Target: a bacterial histidine kinase.

Target sequence: MLVGDLMDRDLTAVSPETTVAEAVEIMAGHRISGVPVVDEEGRILGFLSEKDVIRAALPGYFDLLQDSSFLPDYGQFRKRLQRVTLERVDKYMKGDVIVFEEQDTDLHAAMVLISRNLKRAPVVRDGVFSGVISRADLLDYILHSREEPSD

Starting binder: MRRFTRRERRAIRDTLRQIRFFAGILSRLAERMASGKANPNALAAFRKLLRRFEEAVAELERLLQ

Co-folded model of the target and the binder:
Amino acid sequence: MLVGDLMDRDLTAVSPETTVAEAVEIMAGHRISGVPVVDEEGRILGFLSEKDVIRAALPGYFDLLQDSSFLPDYGQFRKRLQRVTLERVDKYMKGDVIVFEEQDTDLHAAMVLISRNLKRAPVVRDGVFSGVISRADLLDYILHSREEPSD
Amino acid sequence: MRRFTRRERRAIRDTLRQIRFFAGILSRLAERMASGKANPNALAAFRKLLRRFEEAVAELERLLQ
Repeated sequence: MLVGDLMDRDLTAVSPETTVAEAVEIMAGHRISGVPVVDEEGRILGFLSEKDVIRAALPGYFDLLQDSSFLPDYGQFRKRLQRVTLERVDKYMKGDVIVFEEQDTDLHAAMVLISRNLKRAPVVRDGVFSGVISRADLLDYILHSREEPSD
Repeated sequence: MRRFTRRERRAIRDTLRQIRFFAGILSRLAERMASGKANPNALAAFRKLLRRFEEAVAELERLLQ
């Protein structure tokens, strides 16, 4: 099977100037854990995940290592999250995005997603955003194949 | 007056979202071209995006048959 055959064709995406708050609302409303960030020509600029937003509101790893008594409390986390959500998505998005082509194989996509510890990644056709492939889509295909081979 | 299955309704919804996505990008690109702010390859990009929009409309028509 090809990635184009298995991908989710819901083209939910945001622009780089979209606020993080708007992006989170879109993710919640569409029940997705991340959104591609696209330019005015539909090219992938980056990817923003719920993990990226949460991580931006947590203390830096280096701060945690230097002060073992420095534990995030809910009040501090919430205050930081509120500040993060007012910012643009291009400040917090991942810019080095793994992107698939529609003609990539399901096996190639599975191997890359697993090896890179990614739940999902955008798919393009001719450089333009065309879908999102996920480990869930690949697993769902394997478990619920539409037809068995004829005997 | 046929009824759509759950899978068919999802496909229709996803196709409508594709149409909305491409319409939005086409609109923004057209505004940039009209204001002189678009890059030199803007017309080629516009034609490519218009083809993608037209494909999504054709897919919607297929799903509604």

All structures and binding outcomes here come from computation, not from measurement.

## Trial 1: Asp14Arg

With the starting binder as the template, does predicted binding go down after Asp14Arg?

Result: Yes, it goes down. Asp14, on the binder's first helix, rests against target Asp10 and near target Asp8. Arginine would seem to suit these acidic neighbours, yet the variant cannot be placed reliably on the target, so contacts do not explain the loss. Asp14 stays.

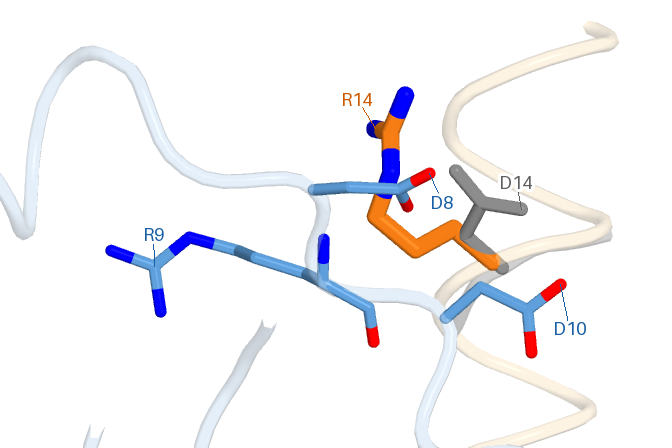
Asp14Arg overlaid on the template's pose near target Asp8, Arg9 and Asp10, with the old side chain gray, the new one orange and target residues blue. In every panel, a dashed line is a polar contact in that particular model; the text counts only contacts that most of the models share.

## Trial 2: Arg32Met

Does Arg32Met push the binder's predicted affinity up or down?

Result: Down. Binder Arg32, on the first helix, lies against target Glu40 and forms a salt bridge with it. Methionine is also long but has no charge, and the variant's placement is uncertain. Losing the charge pair is the likely cost, and the template keeps Arg32.

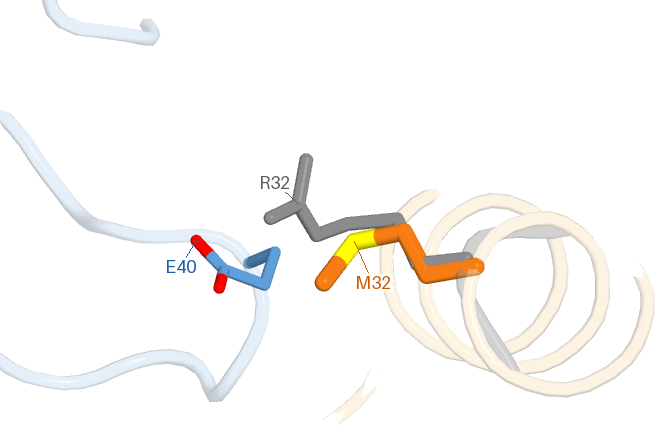
Arg32Met overlaid on the template's pose beside target Glu40.

## Trial 3: Arg52Tyr

Does Arg52Tyr help or hurt modelled binding?

Result: It hurts. Arg52, on the binder's second helix, lies against target Arg125 and hydrogen-bonds to its backbone despite their like charges. Tyrosine removes that repulsion but yields no dependable binding position, perhaps because its rigid ring cannot reproduce the backbone bond. The edit is dropped.

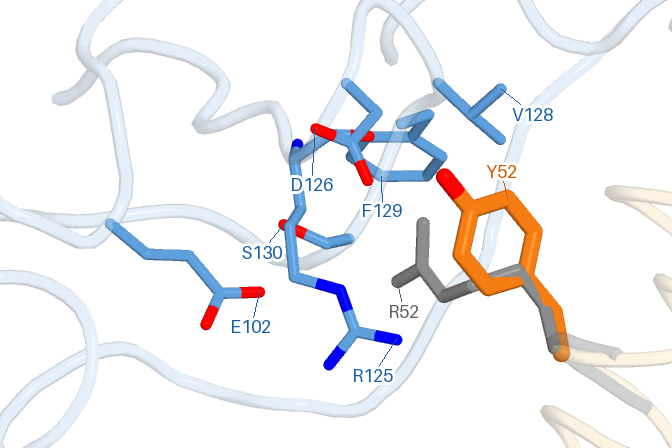
Arg52Tyr overlaid on the template's pose near target Arg125, Asp126 and Val128.

## Trial 4: Arg7Trp

Could Arg7Trp give the binder a tighter hold on the target?

Result: No, the predicted hold stays similar. Neither arginine nor tryptophan makes a lasting target contact from this spot early in the binder's first helix, which probably explains why such different side chains fare alike. The template is unchanged.

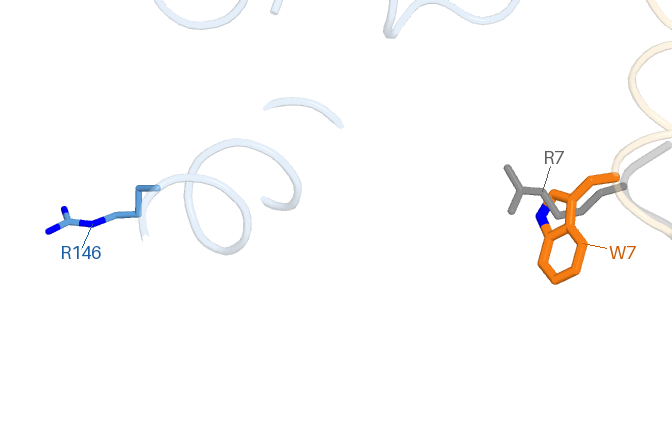
Arg7Trp shown with target Arg146.

## Trial 5: Arg52Met

How does Arg52Met look for binding?

Result: Poor; predicted binding deteriorates. Methionine is flexible where tyrosine is rigid, yet it too leaves the complex uncertain. Its side chain cannot donate a hydrogen bond to the backbone of target Arg125. Both replacements suggest that binder Arg52's contacts outweigh the nearby like charge, and it stays.

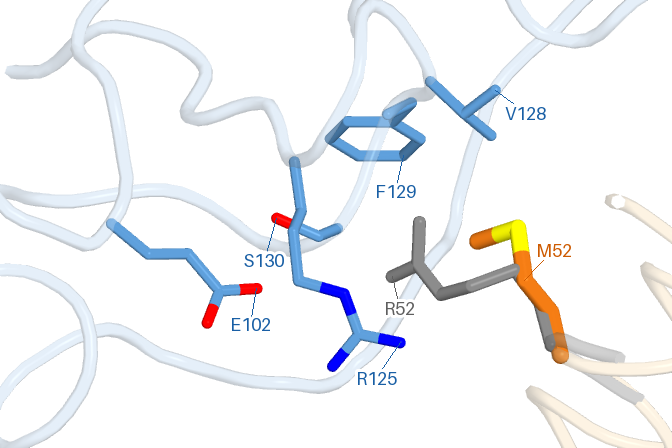
Arg52Met overlaid on the template's pose near target Glu102, Arg125 and Val128.

## Trial 6: Phe21Met

After Phe21Met, is binding to the target expected to fall?

Result: Yes, it is expected to fall. Binder Phe21, midway along the first helix, sits on a hydrophobic patch formed by target Leu11, Val38 and Phe129. No reliable arrangement emerges with methionine, whose slimmer chain probably covers the patch less well than a broad ring. Phe21 is retained.

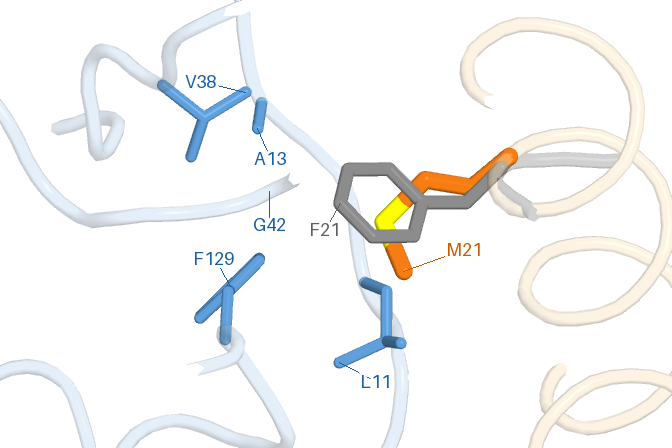
Phe21Met overlaid on the template's pose among target Leu11, Val38 and Phe129.

## Trial 7: Leu49Lys

Which way does Leu49Lys push the computed affinity, up or down?

Result: Down. Binder Leu49, on the second helix, touches target Val128 and Glu41. Lysine could in principle pair with the glutamate, but the variant has no trustworthy placement. A charge beside the nonpolar valine may be costly. The template keeps Leu49.

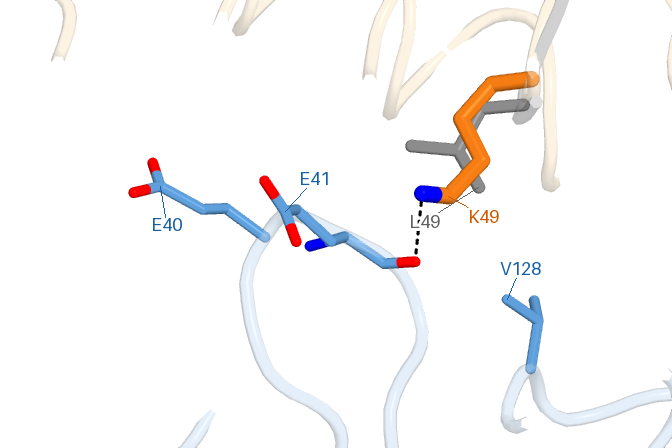
Leu49Lys with target Glu40, Glu41 and Val128.

## Trial 8: Ile25Phe

Is Ile25Phe predicted to help or hurt?

Result: It hurts. Binder Ile25, on the first helix, leans on Glu41 in an acidic target loop. With phenylalanine, it is unclear how the binder sits. The ring may be too bulky for the space beside the loop, and the edit is set aside.

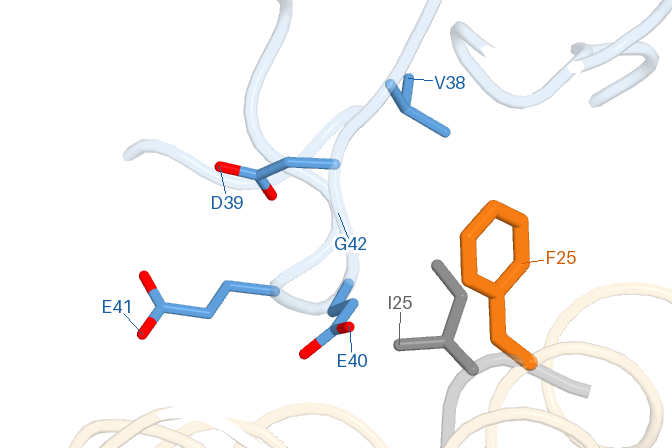
Ile25Phe beside the target stretch from Val38 to Gly42.

## Trial 9: Leu49Phe

Could Leu49Phe tighten the binder's hold?

Result: No, the modelled hold is looser. Phenylalanine keeps binder position 49 hydrophobic, but leucine's fit against target Glu41 and Val128 gives way to an uncertain complex. Together with the lysine variant, this suggests that size and shape matter here as well as polarity. Leu49 stays.

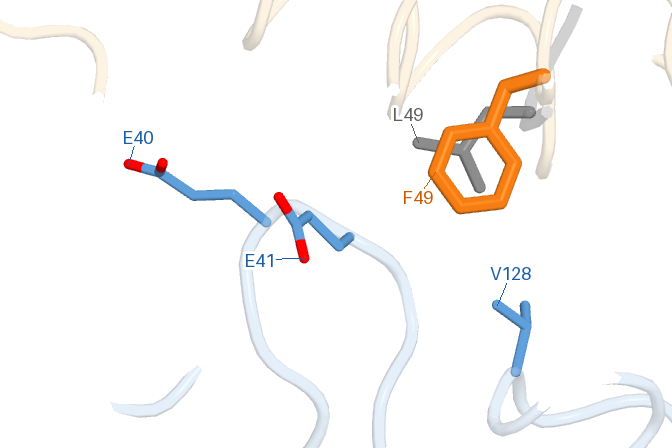
Leu49Phe with target Glu40, Glu41 and Val128.

## Trial 10: Arg17Tyr

What is the binding outlook for Arg17Tyr?

Result: Poor; computed binding weakens. Binder Arg17, on the first helix, forms a salt bridge with target Asp10 and touches target His30. The tyrosine variant cannot be positioned with confidence, so either the lost charge or the added ring could be responsible. The edit is not kept.

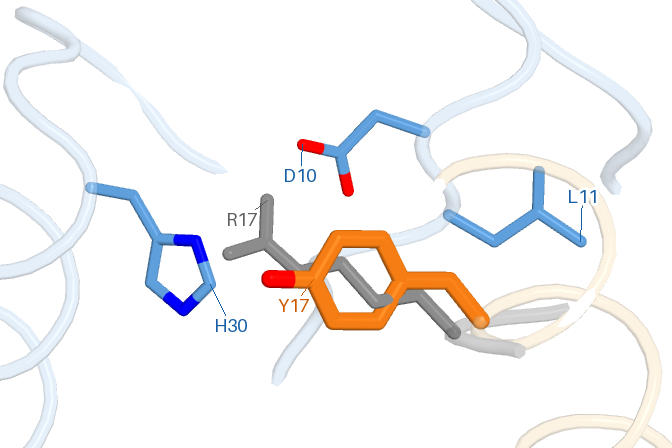
Arg17Tyr with target Asp10, Leu11 and His30.

## Trial 11: Ile25Leu

Does predicted binding go down after Ile25Leu?

Result: No, it goes up instead, by a large margin. Where binder Ile25 touches target Glu41, leucine lies against Glu40. Binder Arg28 also gains a hydrogen bond to target Ser15 and a salt bridge with target Glu17, while binder Gln18 loses its packing against target Arg9.

Leucine is the same size as isoleucine but branches farther from the backbone, which may let the helix settle better against the loop. This variant becomes the template.

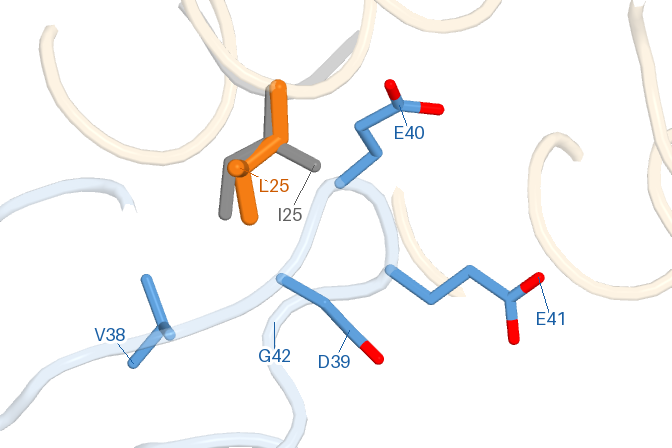
Ile25Leu beside target Val38, Asp39, Glu40, Glu41 and Gly42.

## Trial 12: Asp14Pro + Phe21Leu

Would you expect Asp14Pro + Phe21Leu to move affinity up or down?

Result: Far down, in the prediction. In the template, binder Asp14 touches target Asp10, and binder Phe21 covers target Leu11, Val38 and Phe129. The variant has no dependable placement. Proline may disrupt the first helix and leucine may underfill the patch, but their effects cannot be separated. Neither edit is kept.

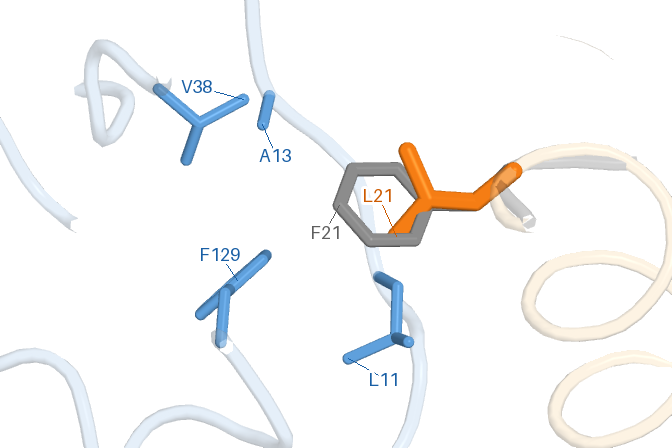
Phe21Leu overlaid on the template's pose among target Leu11, Ala13, Val38 and Phe129.

## Trial 13: Ala45Val

Does Ala45Val help or hurt computed binding?

Result: Neither. On the binder's second helix, alanine and valine both touch target Glu41. Binder Leu25 gains contact with target Gly42, while binder Arg28 loses its hydrogen bond to target Ser15 and binder Lys48 its contact with target Val128. These shifts may roughly cancel. The template keeps Ala45.

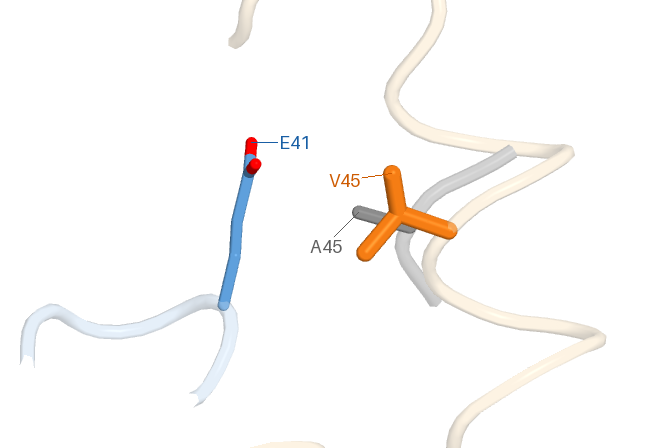
Ala45Val beside target Glu41.

## Trial 14: Arg17Ser

Could Arg17Ser give the binder a firmer grip on the target?

Result: Yes, the predicted grip is firmer. In the current template, binder Arg17 forms a salt bridge with target Asp10 and a hydrogen bond with target His30. Serine gives these up and hydrogen-bonds to the backbone of target Leu11.

Tyrosine also removes the charge but fares worse on the starting template, so the benefit probably comes from a small side chain that can approach the target backbone. Ser17 joins the template.

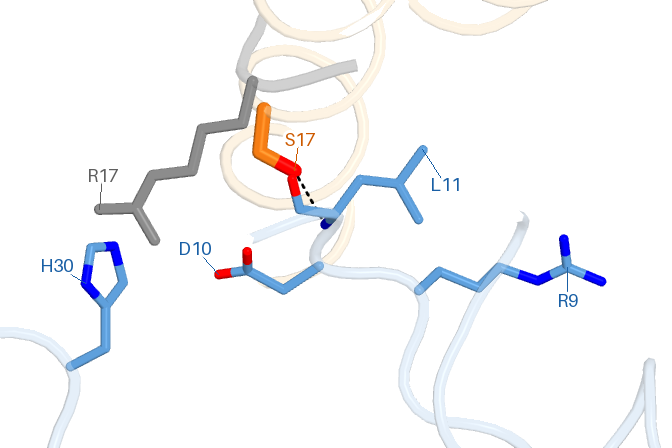
Arg17Ser with target Arg9, Asp10, Leu11 and His30.

## Trial 15: Arg10Lys + Asn41Gly

How does Arg10Lys + Asn41Gly look for binding?

Result: Promising; modelled binding improves. On the binder's first helix, Arg10 only grazes target Asp8 in the template, whereas lysine forms a salt bridge with it. Binder position 41, in the loop between the helices, makes no lasting target contact before or after, though glycine might ease the turn.

Elsewhere, binder Arg28 and Leu29 gain contacts with target Glu40 and Glu41, respectively. Neither edit is tested alone, so the credit belongs to the pair, and both enter the template.

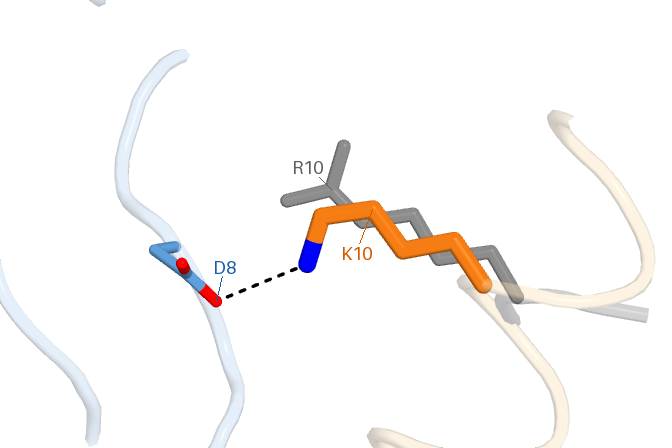
Arg10Lys beside target Asp8.

## Trial 16: Asn39Lys

After Asn39Lys, does predicted binding drop?

Result: No, it stays about level. Asn39, in the binder's loop, only brushes target Glu41. Lysine ends up near the like charge of target Arg43 and forms no salt bridge with the acidic loop, which may be why it adds nothing. Asn39 stays.

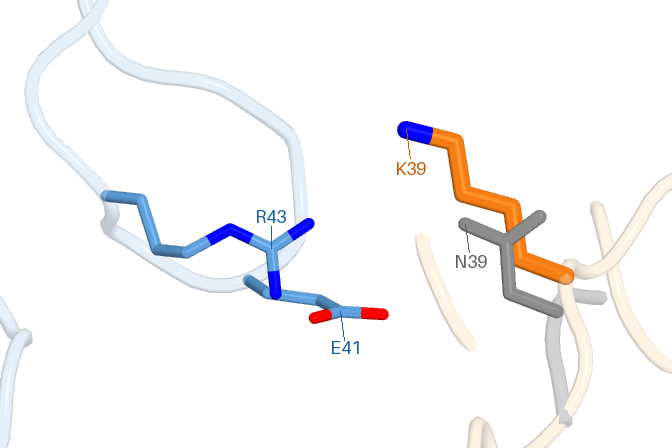
Asn39Lys with target Glu41 and Arg43.

## What the target wants from a binder

The best design overall comes from trial 15 and carries Arg10Lys + Arg17Ser + Ile25Leu + Asn41Gly. It is predicted to bind far better than the starting binder, with a confidently modelled interface.

Final binder: MRRFTRRERKAIRDTLSQIRFFAGLLSRLAERMASGKANPGALAAFRKLLRRFEEAVAELERLLQ

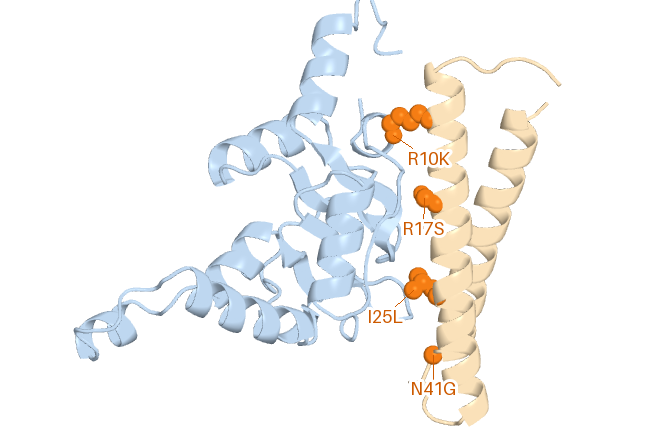
The whole final complex, with the target pale blue, the binder pale orange and side chains that differ from the start as orange spheres.

The predictions favor a closely fitted hydrophobic centre. Binder Phe21 covers target Leu11, Val38 and Phe129, while binder Phe22 and Leu49 meet target Val128. Of the residues tried, phenylalanine does best at binder position 21 and leucine at 25 and 49. Leu25, against target Glu40 and Gly42, brings the largest predicted gain.

Around this centre, the favored design offers positive side chains to the target's acidic ones: binder Lys10 (tested only with Gly41), Arg28 and Arg32 pair with target Asp8, Glu17 and Glu40, respectively. Binder Glu55 pairs with target Arg125. The target backbone takes hydrogen bonds from binder Ser17, Gln18, Lys48 and Arg52, and the trials support a small polar residue at 17 and arginine at 52.

On the binder, the predictions disfavor aromatic rings at 17, 25, 49 and 52, methionine at 21, 32 and 52, lysine at 49, and possibly proline within the first helix. The edits tried at 7, 39 and 45 make little difference. Charge matching alone is a poor guide to this target, since binder Asp14 and Arg52 both sit near like charges and still outrank every replacement tried.